User: How can a binder cover a greasy patch of helix when acidic side chains line its rim? The target is a response regulator receiver domain-containing protein from the Chryseobacterium group, and the binder is a nanobody.

Target: MKTIFILEDEDSIRDLLNVLFSIEGYKILEVSTVSDFNRLHGTVDVDLYILDVLLPDGSGIDVCNNLKKNGCSETPILMMSAHAKTIEIDKMCDPNAFISKPFDIDDLLASVRNLIGPA

Starting nanobody: EVQLVESGGGVVQPGGSLRLSCAASGFTLGEKTMSWVRQAPGKGPEWVSSIISRIDYTLYADSVKGRFTISRDNSKNTLYLQMNSLRPEDTALYYCARDFGSPRSAPFGVSSQGTLVTVSS

Predicted structure:
Amino acid sequence: MKTIFILEDEDSIRDLLNVLFSIEGYKILEVSTVSDFNRLHGTVDVDLYILDVLLPDGSGIDVCNNLKKNGCSETPILMMSAHAKTIEIDKMCDPNAFISKPFDIDDLLASVRNLIGPA
Amino acid sequence: EVQLVESGGGVVQPGGSLRLSCAASGFTLGEKTMSWVRQAPGKGPEWVSSIISRIDYTLYADSVKGRFTISRDNSKNTLYLQMNSLRPEDTALYYCARDFGSPRSAPFGVSSQGTLVTVSS
Repeated sequence: MKTIFILEDEDSIRDLLNVLFSIEGYKILEVSTVSDFNRLHGTVDVDLYILDVLLPDGSGIDVCNNLKKNGCSETPILMMSAHAKTIEIDKMCDPNAFISKPFDIDDLLASVRNLIGPA
Repeated sequence: EVQLVESGGGVVQPGGSLRLSCAASGFTLGEKTMSWVRQAPGKGPEWVSSIISRIDYTLYADSVKGRFTISRDNSKNTLYLQMNSLRPEDTALYYCARDFGSPRSAPFGVSSQGTLVTVSS
């Protein structure tokens, strides 16, 4: 069973993704702050990170860079960002994919399946 | 050219029912996963329900499960939300959405007015 670790502070997005990916058969670990991410990171095997760029206590870009530096470079990272910031994300952390907000739910599912396959 | 027009909101007493409609134009509604989102005054958006593209598999937030039913009629290109056993905390502006997520600096990706639901005694 593949595990997706989601870092997203907007309740509506977290609620949707939790139900959506659970129905698709993925295991979900989700947090709303960088602090909680750091506390839980490394406690389970993760097959995909989904990271929001803007968090109440920091930046998903910094989380992405820390994952790449700390030996998690083989685990795919999907960044969620406002459209205007997509180009700068490539320059700052080199994620495996990104989705602009607001996003098409079907495109998000396709990106997840492309990165890690079906559950 | 892509538009979503919500209707069916109104004032009801607790325990009442309403049926919301969302007429879509500029795309084939049944080919996209569609959602209902609500926003109470002074609060952030809350996901309510989704219906998966091409099939009638439905998803609900815990707060509405068992009370609300999402559906669509592909011949009319229209999405519905049947709301039963309404509570004061269901008071909100309801939107349908094709694209999801409210980036902190931008609106939903499809033009929408929403329809106001007020549940009060």

Model: It has to combine nonpolar packing with polar partners for the rim. Numbering each chain sequentially, binder W47, Y57, L59 and F100 cover a surface that includes target L16, V19, I23 and F103. Binder K32 pairs with target D104, while binder T33 and S53 hydrogen-bond to target D106. Every structure and outcome here is a computed prediction, not a laboratory measurement.

User: Calling the best design so far the parent, what does S102G+P107Q do in the binder's CDR3 loop?

Model: It is predicted to improve binding. Position 102 trades a faint contact with target E10 for one with target P102, and position 107 loses its light touch on that proline. These contacts explain little, though both replacements could loosen the loop. This design becomes the parent.

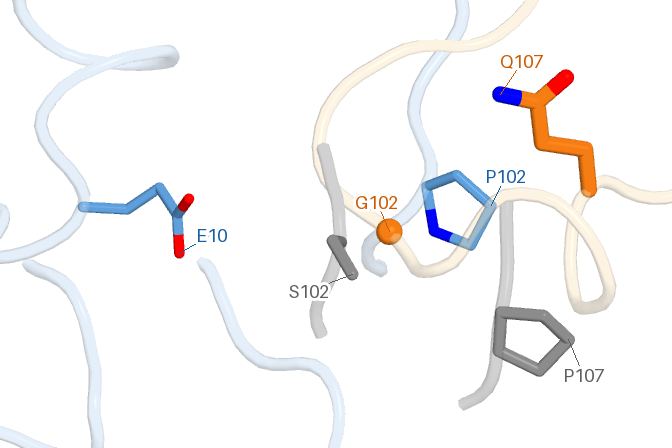
S102G+P107Q near target E10 and P102, with old side chains gray, new ones orange and target residues blue. Dashes in these pictures mark polar contacts in a single prediction; the discussion ignores those that don't recur across predictions.

User: What about G102S+A106L in the same loop?

Model: Computed binding goes down sharply. Both original residues only graze target P102, and the new design has no reliable placement, so the contacts cannot apportion the loss.

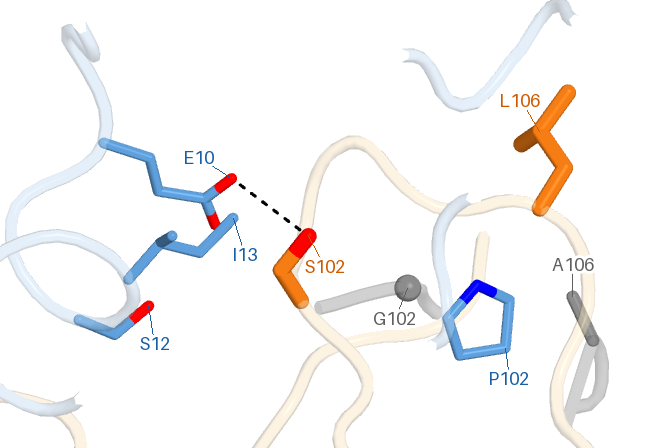
G102S+A106L with target E10, S12, I13 and P102.

User: And S53E+R98I, in CDR2 and at the base of CDR3?

Model: Predicted affinity falls steeply, with no trustworthy docking. In the parent, S53 hydrogen-bonds to target D106 and R98 brushes target F103 and I105. Glutamate may repel that aspartate, but removing the arginine could also matter.

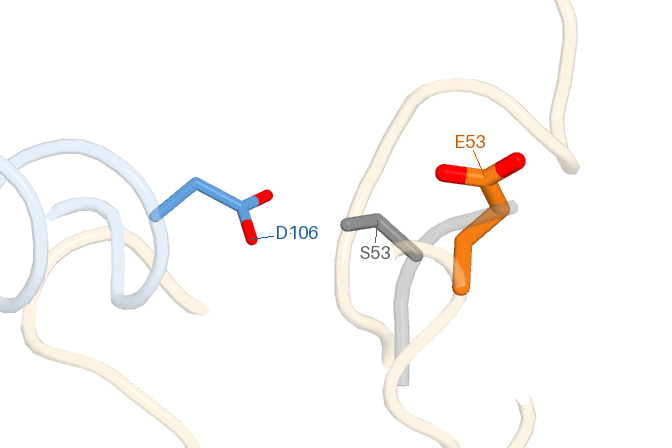
S53E overlaid on the parent's pose beside target D106.

User: How does T33D+L59M fare, in CDR1 and just past CDR2?

Model: It is predicted to impair binding severely, and no clear complex emerges. Binder T33 rests against target I105 and hydrogen-bonds to D106, so aspartate would plausibly set acid against acid. Methionine also replaces the leucine covering target V19 and L20, and its share is unknown.

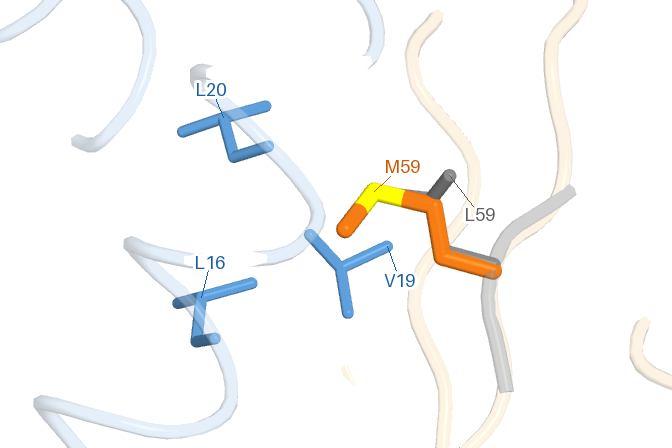
L59M overlaid on the parent's pose with target L16, V19 and L20.

User: What does L59F do alone?

Model: Computed binding goes down. Leucine covers target V19 and L20, while phenylalanine also reaches L16 and I23. Wider contact brings no benefit here, perhaps because the rigid ring fits the helix less comfortably.

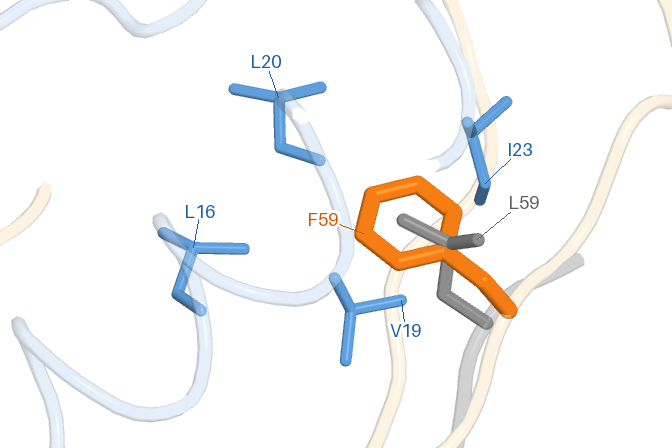
L59F with target L16, V19, L20 and I23.

User: Back in CDR3, what about F100S+Q107G?

Model: This is predicted to diminish binding greatly, leaving the placement uncertain. Binder F100 nestles among target S12, I13, L16, F103 and I105 and makes a backbone hydrogen bond with F103, whereas binder Q107 has no lasting contact. Exchanging the ring for a small polar group is the likelier cause, though it is not isolated.

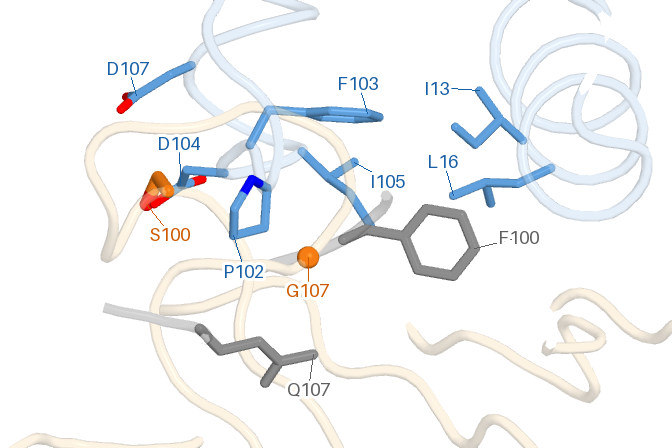
F100S+Q107G overlaid on the parent's pose near target I13, L16, F103 and I105.

User: And T33L+D99K?

Model: Predicted affinity falls heavily, with no dependable pose. Binder D99 lies against target P102 and F103 near the acidic D104, so lysine looks attractive on charge alone. However, leucine removes the position 33 hydroxyl beside target D106, and either replacement could be responsible.

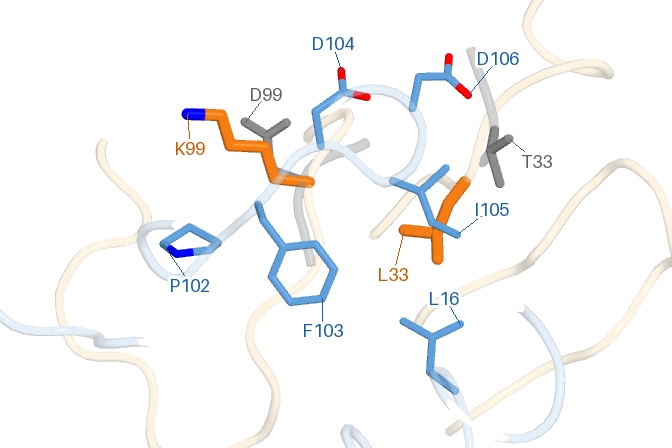
T33L+D99K with target P102, F103, D104, I105 and D106.

User: What happens with D99L+G101F?

Model: Computed binding goes far down. Binder L99 leaves target P102 and F103 for L16 and I105. Where glycine makes only glancing contacts, F101 reaches target I13, L16, L17, F103, I105 and L108. The pose shifts, separating binder T33 from target I105 and binder W47 from target S12 and D15. The new packing may cost more than it supplies.

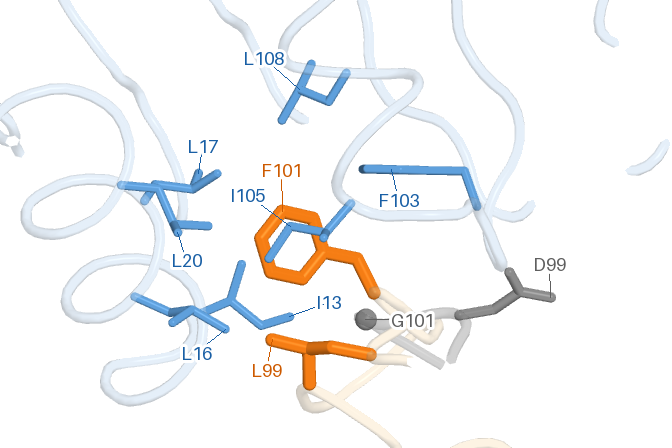
D99L+G101F with target I13, L16, L17, F103, I105 and L108.

User: How about D99P+F100L?

Model: It is predicted to impair binding greatly, and the complex is unresolved. Proline could distort the backbone next to F100's hydrogen bond with target F103, while leucine offers that nonpolar patch less surface than the ring.

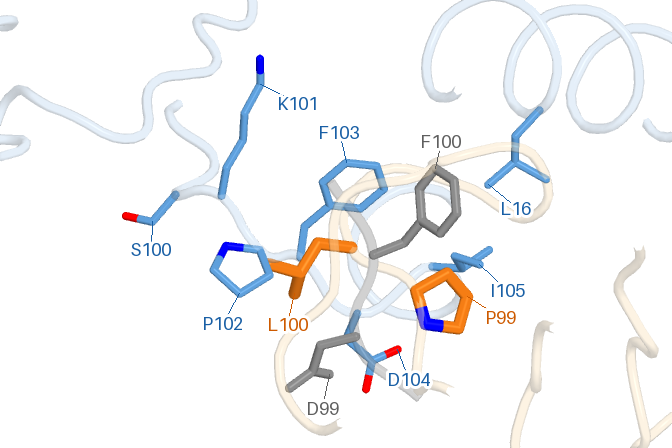
D99P+F100L overlaid on the parent's pose near target L16, P102 and F103.

User: What does G102S do by itself?

Model: Predicted affinity falls sharply, with no credible placement. Glycine only skims target P102, so loop shape in this parent is a likelier explanation than lost contact. This replacement could also suffice to explain the G102S+A106L result.

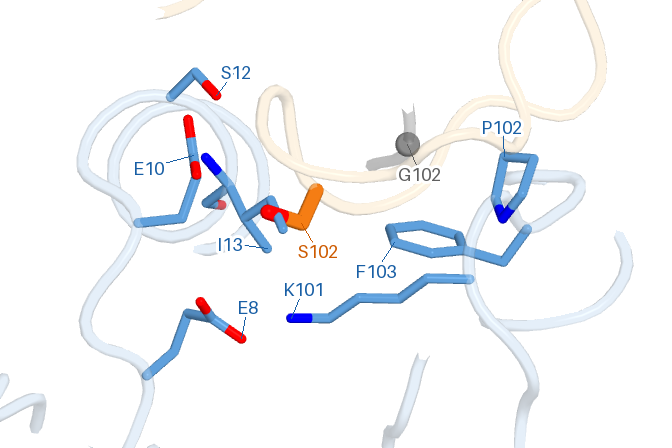
G102S overlaid on the parent's pose near target E10, P102 and F103.

User: And R98I+G102M?

Model: Computed binding goes down a long way, and no convincing pose appears. Binder R98 lightly touches target F103 and I105, as binder G102 does target P102. Such slight contacts do not explain the loss, which may reflect a changed CDR3 conformation.

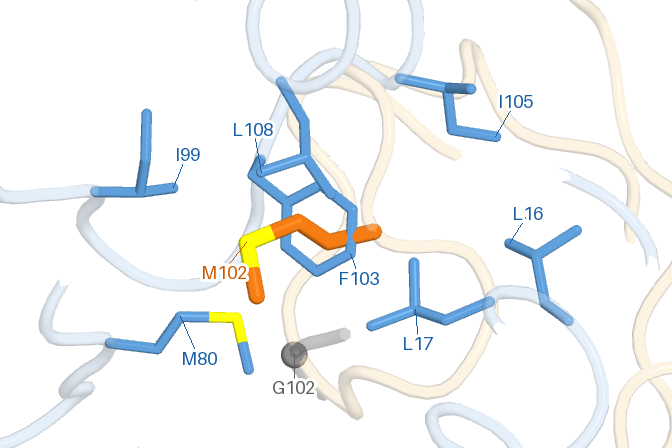
G102M overlaid on the parent's pose near target L16, L17, F103 and I105.

User: What comes of S53G+F100S?

Model: It is predicted to diminish binding drastically. The nanobody docks differently, with position 53 exchanging its hydrogen bond to target D106 for a backbone bond to target S12. Binder S100 keeps none of the ring's contacts. Removing both side chains probably undermines the original orientation.

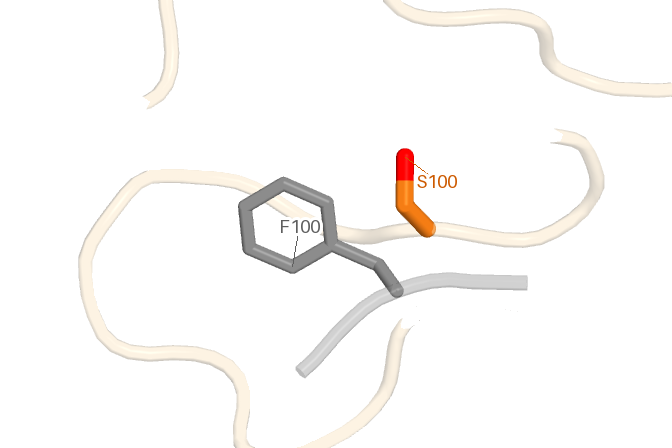
F100S with the parent overlaid on the new pose and no target residue near enough to draw.

User: What about E31D+F100S?

Model: Predicted affinity falls steeply, without a reliable complex. Binder E31 merely grazes target D106, and aspartate keeps its charge. Suspicion again rests on losing the ring beside target L16 and F103, although F100S always has a companion replacement.

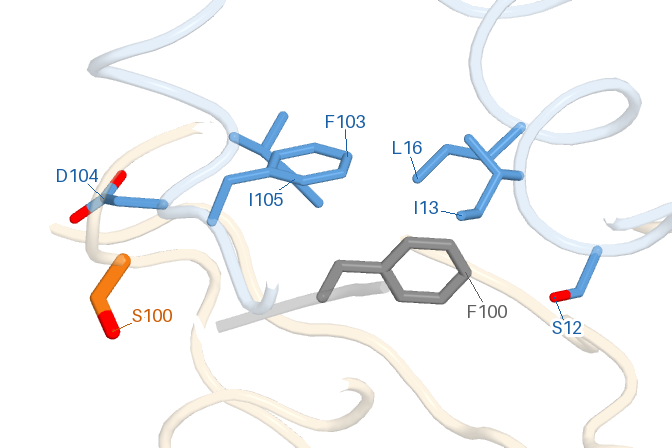
F100S overlaid on the parent's pose near target I13, L16 and F103.

User: In CDR1, how does K32V+T33H do?

Model: Computed binding goes down severely, and the docking is uncertain. Valine cannot keep the lysine's salt bridge to target D104, and histidine may be too bulky for threonine's place against target I105 and D106.

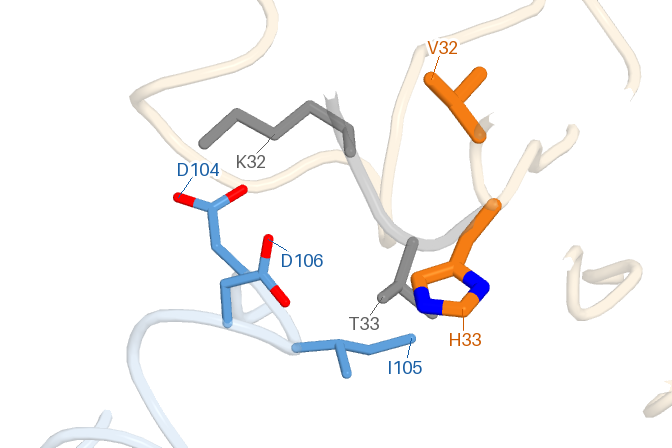
K32V+T33H with target D104, I105 and D106.

User: And T33S+G102S?

Model: This is predicted to boost binding. Binder S33 keeps threonine's packing against target I105 and its hydrogen bonds to D106, while binder S102 now settles against target P102. Binder I52 gains target L20, and binder R54 pairs with target E24, though near the like-charged target R113. Binder F100 loses target I105.

Only T33S separates this design from G102S alone, so the effect of serine at 102 depends on position 33. Perhaps dropping a methyl group lets the loops seat differently. Both replacements pass into the new parent.

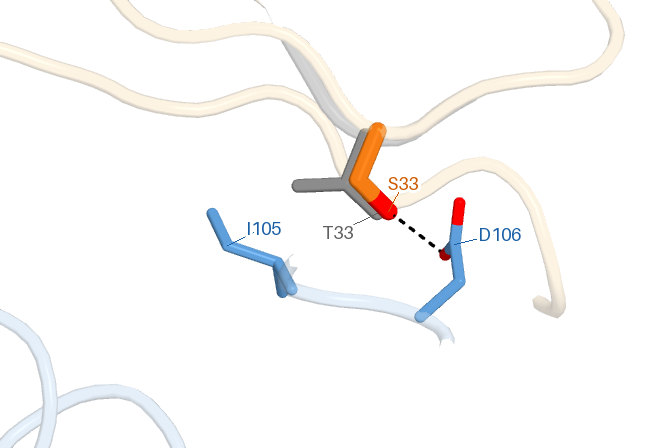
T33S with target I105 and D106.

User: What does Y57F+F100I do, in CDR2 and CDR3?

Model: Predicted affinity falls. Position 57 still meets target I23. Binder I100 keeps target L16 and F103, including the backbone bond, and gains I105, but loses S12 and I13. Binder S102 also loses its packing against target P102. Isoleucine's shorter reach is a plausible cause, though Y57F may contribute.

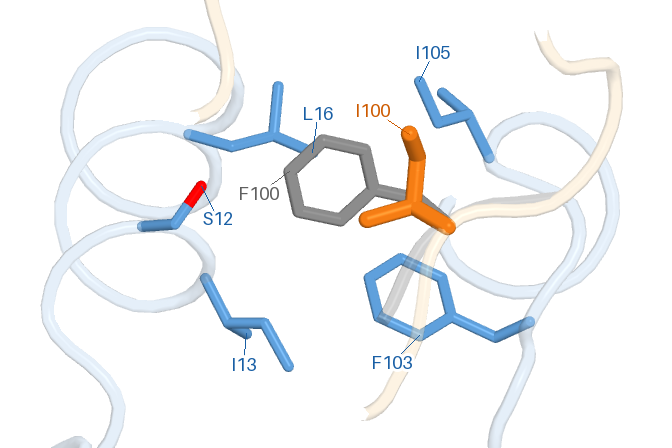
F100I with target S12, I13, L16, F103 and I105.

User: How about S33Y+R98W?

Model: It is predicted to impair binding heavily, with no settled arrangement. Tyrosine probably crowds serine's site at target I105 and D106. Tryptophan adds a broad ring where arginine only brushes target F103 and D104.

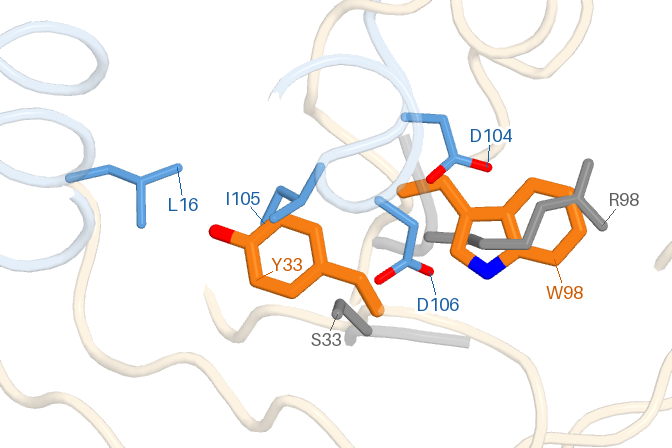
S33Y+R98W overlaid on the parent's pose with target L16, D104, I105 and D106.

User: And Y57A?

Model: Predicted affinity rises greatly, and this design becomes the parent. Alanine gives up tyrosine's contact with target I23, but binder I52 gains target I105, and binder R54 gains packing and a backbone hydrogen bond with target D106, which binder S53 releases. R54 also leaves both its salt bridge with target E24 and its unfavorable neighbor, target R113. Removing the ring may let CDR2 sit more snugly.

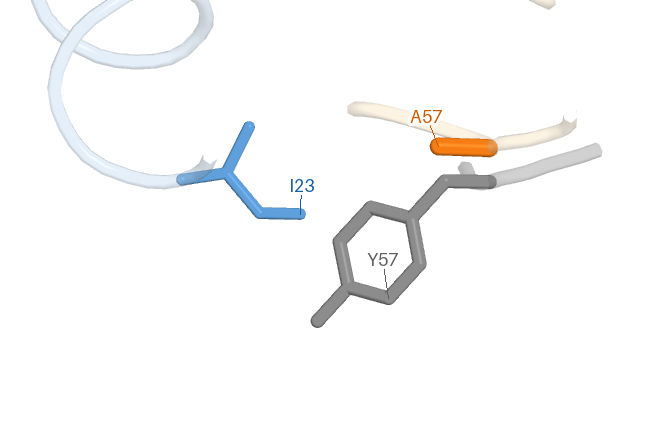
Y57A with target I23.

User: Which design is best overall?

Model: The one carrying T33S+Y57A+P107Q, with position 102 back at its original serine. Its computed binding is far above that of the start, and its interface is predicted with confidence.

Final nanobody: EVQLVESGGGVVQPGGSLRLSCAASGFTLGEKSMSWVRQAPGKGPEWVSSIISRIDATLYADSVKGRFTISRDNSKNTLYLQMNSLRPEDTALYYCARDFGSPRSAQFGVSSQGTLVTVSS

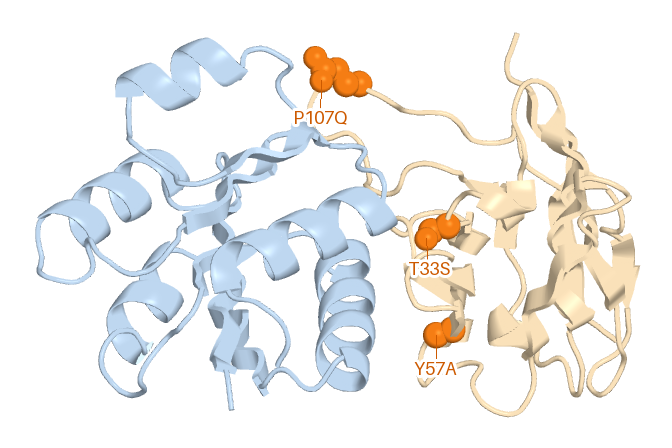
The whole final complex, with the target pale blue, the binder pale orange and side chains that differ from the start as orange spheres.

User: What does this target want from a binder?

Model: The predictions favor a nonpolar center. Binder F100 supplies a ring against target I13, L16 and F103, plus a backbone hydrogen bond. Binder W47, I52 and L59 extend the cover along the target helix from S12 to I23, with leucine preferred to phenylalanine at 59.

At the acidic rim, the favored design pairs binder K32 with target D104 and binder R104 with target D9. A small hydroxyl side chain at binder 33 and a backbone bond from binder R54 engage target D106. Position 57 does better small, even at the cost of a contact.

The predictions argue against acids or bulk at 33, shrinking F100 and crowding 99 and 101, although that evidence comes from paired replacements. They also favor judging binder positions 33 and 102 together, since serine at 102 fares so differently with threonine or serine at 33.